# Reviewing a nanobody against a carboxypeptidase regulatory-like domain

The binder covers a patch of β-strands and adjoining loops on a carboxypeptidase regulatory-like domain-containing protein from an Acidobacteriota bacterium. The surface mixes hydrophobic, polar and charged side chains. All structures and binding effects here are computed, not measured.

Target: MIQKGLSFAFFILVTSTIAAAQAHAPVVTMSVTSPDGRTQEVTAPESGLATVSLKDGTEYGFRPTIQDSTPWNRIVVTIFRTATTNAPTQLLGEVELKRGGPAVESKTNPSFKVAVPKVSPPATQPSSTT

Starting nanobody: QVQLQESGGGLVQPGGSLRLSCAASGLTPSIKFMGWFRQAPGKEREFVAMIFLLSGNADYADSVKGRFTISRDNGKNTVYLQMDSLKPEDTAVYYCAAGTRIDYPTNRPEAYDSWGQGTQVTVSS

The two are predicted to dock like this:
């Protein structure tokens, strides 16, 4: 009887596959200054979505896409207004950034200042099977 | 300057498919996004779809979501519009457009500074 920790395999395989794909991407740290002047540091794996909420409850998404190979110096951050019950996700625009470079003001409405201070290698998941 | 050339238009029956292509030449490294607009006789030019060339993120008009797919080639100098489940109301001249500045809503024609001459799509029984 092989029980590879997969007794609940069908649901866990689907979940593990999604998590493993995310865990193998470089992690992009973004500094986002909102129109209200607040600066928040958020992270996402490449092609993942990090979110920032404004005071009025409106939520915006930031998706980093890395344009070059290691050491990942060229990043594009695409900006969305996230979906609500009453409105679908809306693509707003994107900014081109250098890792560790100055913030660039998006030409979106609303406008954000975005920087990428850091790109980290994918997190190593500890092996539980030894 | 950027030149845009559309191809792939034609006559198709309702429910059919077409694939439009738009090839960019000239100062192509300055292009940030490309898109498609359409204009039927007596109507205003309307947004269809756009794609950011660097990220590959795309946007669609509500009237075409789920039926049309915009894509780009690996060189990012050609974009495609796959049009499925075509309807008579899709009949129009389709224009390719390119933008070099991300400073205006990309679903508006004012965001685009280069335009093709258009290709006719006719959906008729």

Numbering is sequential along each chain rather than by an antibody scheme. Residues belong to the binder unless marked as the target's. Each design is built on and compared with the template, the best design so far.

## 1. L54W, S55L and T106N

In CDR2, L54 packs against target Q67, V76 and E96, its backbone hydrogen-bonding to that glutamine, while S55 hydrogen-bonds to target T78 and E94. CDR3's T106 grazes target L91. Predicted affinity decreases sharply. No reliable pose emerges; added bulk and the missing serine hydroxyl are plausible causes.

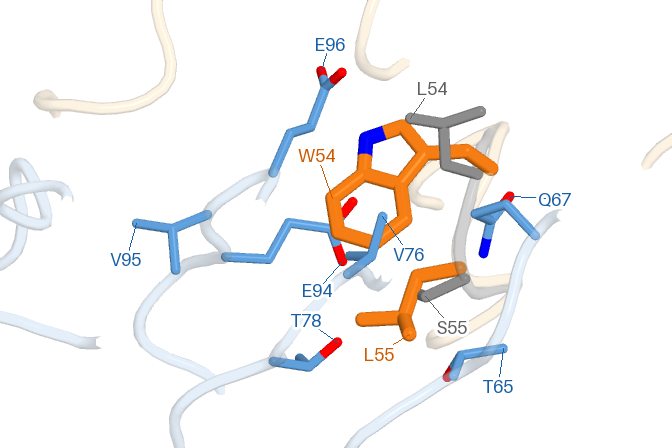
S55L and L54W overlaid on the template's pose near target Q67, V76, T78 and E94, with old side chains gray, new ones orange and target residues blue. Here and below, any dashes link polar atoms that lie close in one sampled model; the text counts only contacts that most of the models share.

## 2. L54F and Y104V

An aromatic ring replaces the leucine lying on target Q67, V76 and E96, and valine replaces a CDR3 tyrosine that brushes target K107. The design ranks lower. The binder shifts, F54 settles on target T65, I66 and Q67, and S55 loses its bond to target T78. K32 gains packing on target E96, but the ring may displace CDR2.

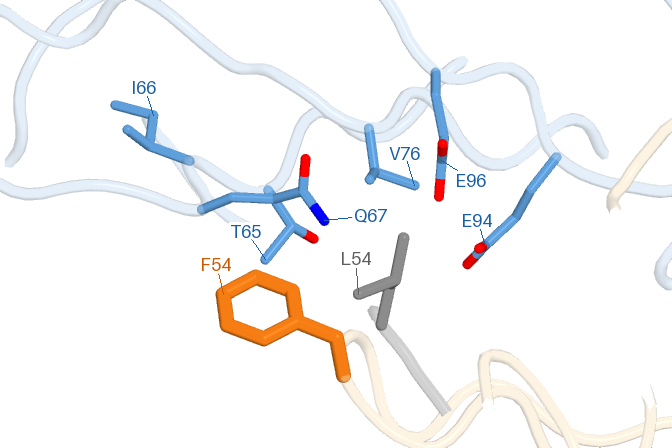
L54F with target T65, I66, Q67 and V76.

## 3. K32R, F52Y and A58P

CDR1's K32 forms a salt bridge with target E96. In CDR2, F52 rests on target L91, G93 and E94, and A58 skims the same leucine. This design ranks far lower, with no dependable placement. A buried hydroxyl or a proline-constrained backbone could be responsible, but the effects cannot be separated.

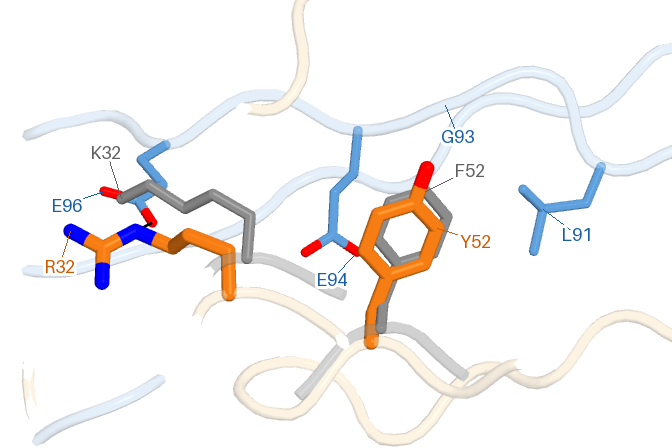
F52Y and K32R with target L91, G93, E94 and E96.

## 4. L54F and D59S

Phenylalanine again replaces the leucine beside target V76, while CDR2's D59, which packs on target L91, shortens to serine. A large decrease in predicted affinity follows. The shift and lost bond of design 2 recur, implicating F54, and S59 hardly reaches target L91, a likely further cost.

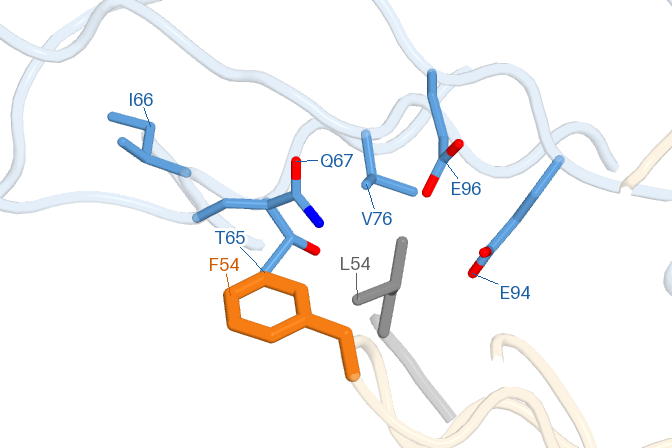
L54F with target T65, I66, Q67 and E96.

## 5. L53E

This substitution puts a charge on a CDR2 position with no steady target contact. Predicted affinity decreases. E53 also stays clear of the target, yet S55 loses its bond to target T78, suggesting an indirect effect on the loop.

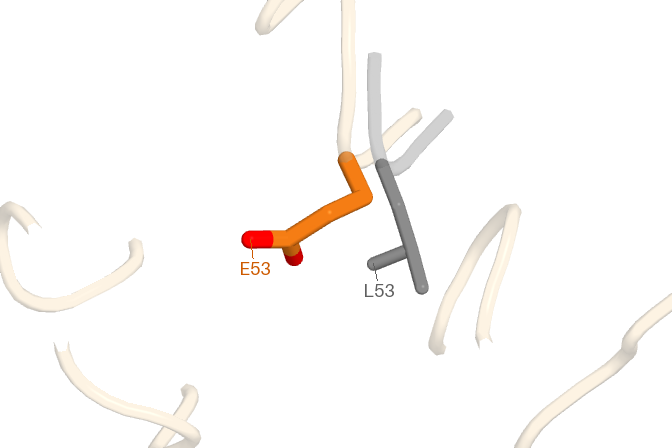
L53E, with no target residue close enough to draw.

## 6. F52L, S55Y and D59I

F52 and D59 both lean on target L91, and S55 bonds to target T78 and E94. Replacing them together ranks far lower. The binder has no convincing pose, perhaps because tyrosine overfills the serine's space while leucine covers less surface than phenylalanine.

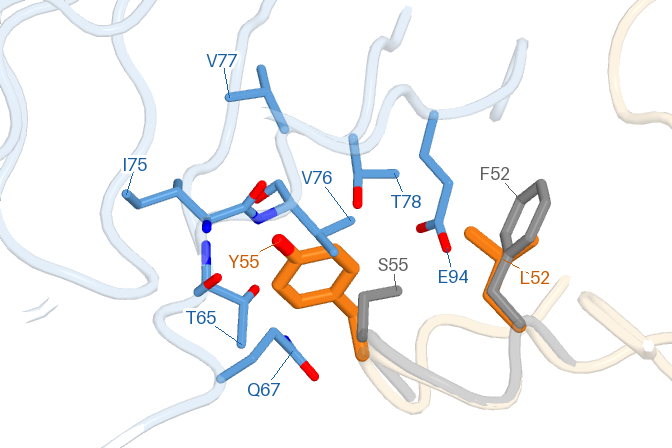
S55Y and F52L overlaid on the template's pose near target V76, T78 and E94.

## 7. S55T

Threonine adds a methyl group while keeping the hydroxyl that serine offers target T78 and E94. Predicted affinity decreases steeply. T55 still bonds to target E94 and packs on target T65, but the bond to target T78 disappears. L54 also loses its backbone bond to target Q67, and N57 its packing on target F80. The site appears too tight for even a small branch.

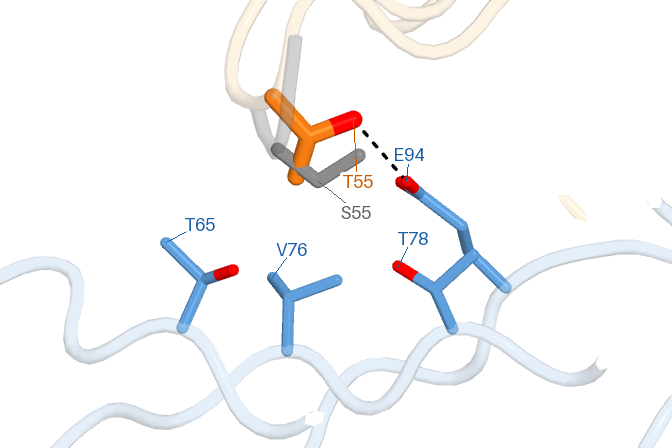
S55T with target T65, V76, T78 and E94.

## 8. S55R, I102V and T106A

Arginine replaces the serine bonded to target T78 and E94. In CDR3, I102 on target E94 and T106 at the edge of target L91 both shrink. The design ranks much lower and cannot be placed with confidence. Crowding at 55 would fit design 7, though the other substitutions may contribute.

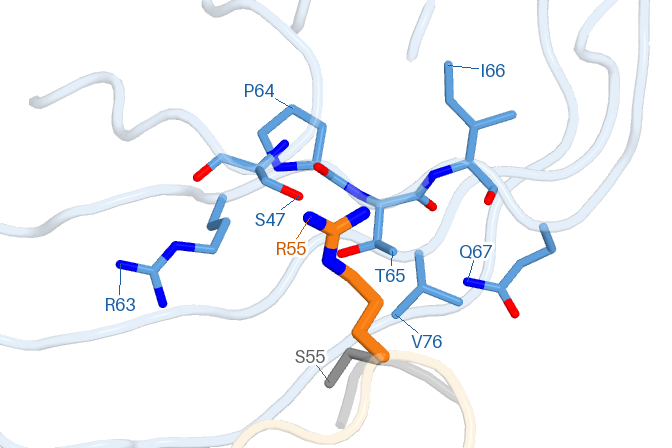
S55R overlaid on the template's pose near target R63, T65, Q67 and V76.

## 9. L53E and D103W

L53 has no steady partner, and CDR3's D103 only brushes target K107. Predicted affinity increases, and this design becomes the template. Neither new side chain holds a steady contact, but Y104 now packs on target G93 and hydrogen-bonds to the backbone of target E94. Since L53E alone ranks lower, W103 probably helps here by rearranging CDR3.

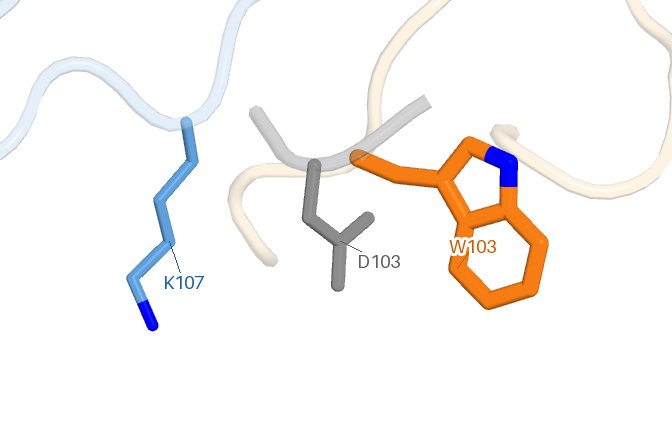
D103W with target K107.

## 10. Y104V and A111G

Y104 now lies against target G93, K107 and T108 and bonds to the target E94 backbone; A111, also in CDR3, has no steady contact. The pair ranks far lower, without a reliable pose. Valine cannot supply tyrosine's reach or hydroxyl, and glycine may loosen the loop.

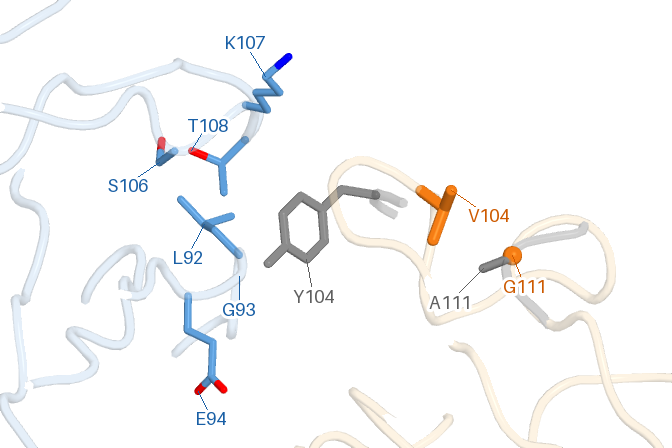
Y104V and A111G overlaid on the template's pose near target G93, E94, K107 and T108.

## 11. S55T and N57P

S55 bonds to target T78 and E94, while CDR2's N57 bonds to target R63 and T78 and packs on target T78 and F80. Predicted affinity decreases greatly, and the pose is uncertain. Threonine is already costly alone, and proline may also distort the loop.

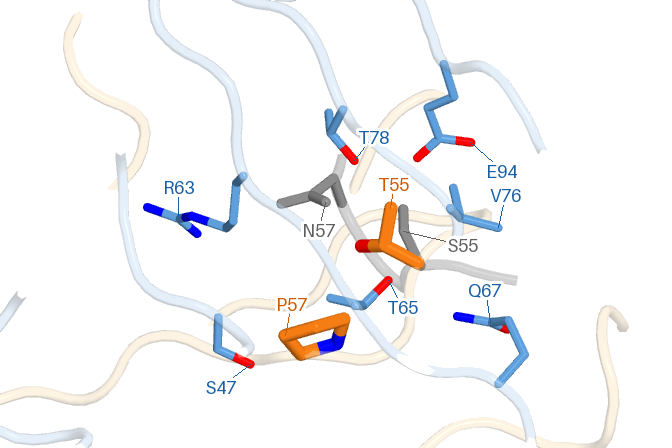
S55T and N57P with target R63, T65, T78 and E94.

## 12. N57I, A58T and I102F

N57 hydrogen-bonds to target R63 and T78, A58 grazes target L91, and I102 has no steady contact in this template. The design ranks higher, and all three substitutions carry forward.

I57 packs on target R63 and T78, T58 still only grazes target L91, and F102 covers target G93, E94 and T108. The pose shifts: F52 reaches target T78, and L54 moves its backbone bond from target Q67 to target E94. Both K32's salt bridge and L54's packing with target E96 are lost. Broader nonpolar packing seems to outweigh these losses, helped by the room that the target's glycine leaves for a ring, though no substitution can be credited alone.

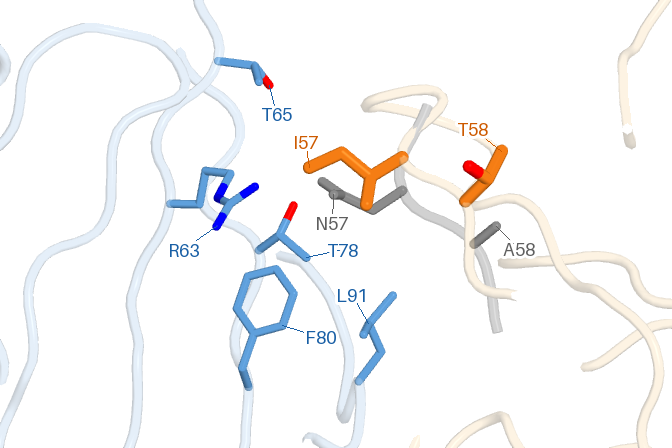
N57I and A58T with target R63, T78, F80 and L91.

## 13. S55R, T58N and Y104F

S55 now bonds to target E94 through both backbone and side chain. T58 and Y104 lightly touch target L91 and L92, respectively. Predicted affinity decreases markedly, leaving no trustworthy pose. Arginine could in principle pair with the glutamate, but its size probably prevents serine's close approach.

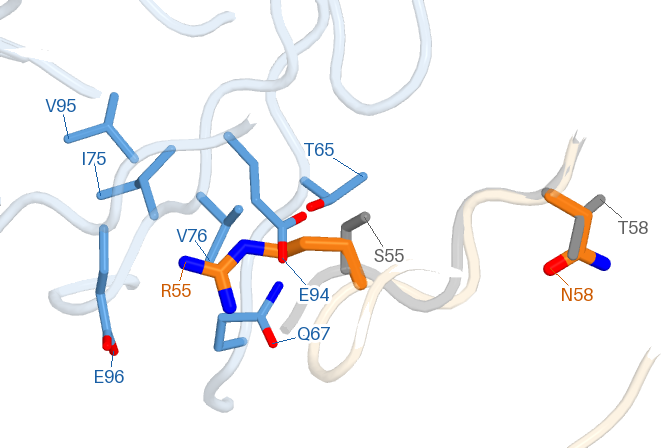
S55R and T58N overlaid on the template's pose near target Q67, V76, E94 and E96.

## 14. L54M, I57L and F102W

These substitutions keep hydrophobic character but change shape: L54 sits on target V76 and E94, I57 on target R63 and T78, and F102 on target G93, E94 and T108. The result ranks far lower. With no reliable pose the culprit is unclear, but hydrophobicity alone appears insufficient.

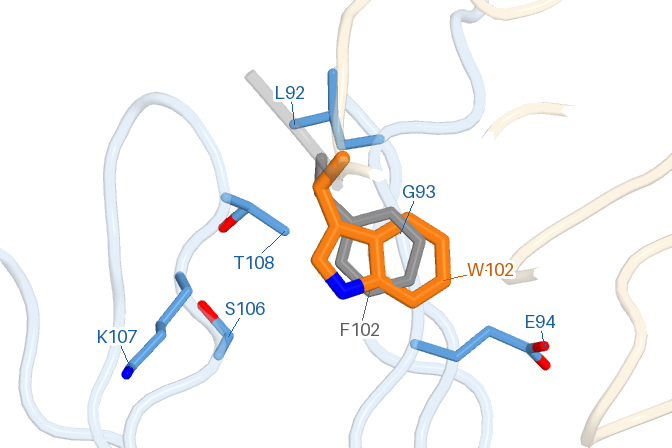
F102W with target L92, G93, E94 and T108.

## 15. W103D

The original aspartate replaces a tryptophan that now just skims target N109. Predicted affinity increases, giving a new template. D103 makes the same faint contact, so the interface does not explain the gain. Tryptophan may simply be dispensable in the pose reached in design 12.

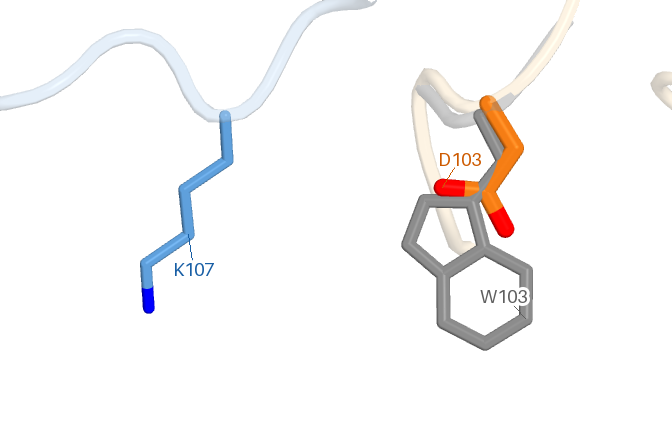
W103D with target K107.

## 16. L54D and N107D

L54 packs on target V76 and E94, with a backbone bond to the latter; CDR3's N107 brushes target Q90. The design ranks much lower and lacks a credible pose. Aspartate at 54 probably sacrifices packing while repelling the target's glutamate.

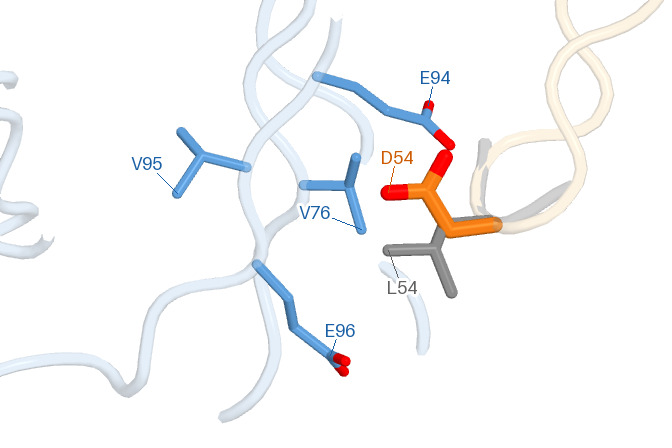
L54D overlaid on the template's pose near target V76, E94 and E96.

## What this target favors

Design 15 is the best overall. It carries L53E, N57I, A58T and I102F, ranks far higher than the start and has a confidently predicted interface.

Final nanobody: QVQLQESGGGLVQPGGSLRLSCAASGLTPSIKFMGWFRQAPGKEREFVAMIFELSGITDYADSVKGRFTISRDNGKNTVYLQMDSLKPEDTAVYYCAAGTRFDYPTNRPEAYDSWGQGTQVTVSS

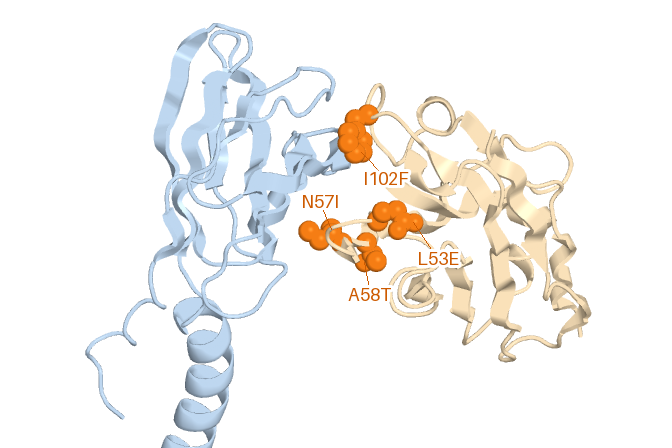
The final complex, with the target pale blue, the binder pale orange and side chains that differ from the start as orange spheres.

The predictions favor close packing along target Q90 to E94, secured by hydrogen bonds. Aromatic F52 and F102 both cover target G93 and E94. D59 rests on target L91 and P105 on target Q90 and L92, while T106 hydrogen-bonds to the target L91 backbone. Beside this strand, the models favor leucine at 54 and a small, unbranched serine at 55, both packing on target V76 and bonding to target E94, with isoleucine at 57 against target R63 and T78.

The predictions argue most clearly against enlarging S55, where even threonine ranks far lower. Aromatic, acidic and methionine replacements for L54 also rank lower, although always alongside other substitutions. The salt bridge to target E96 appears dispensable, and peripheral positions such as 53 and 103 are best reassessed whenever the modelled pose moves.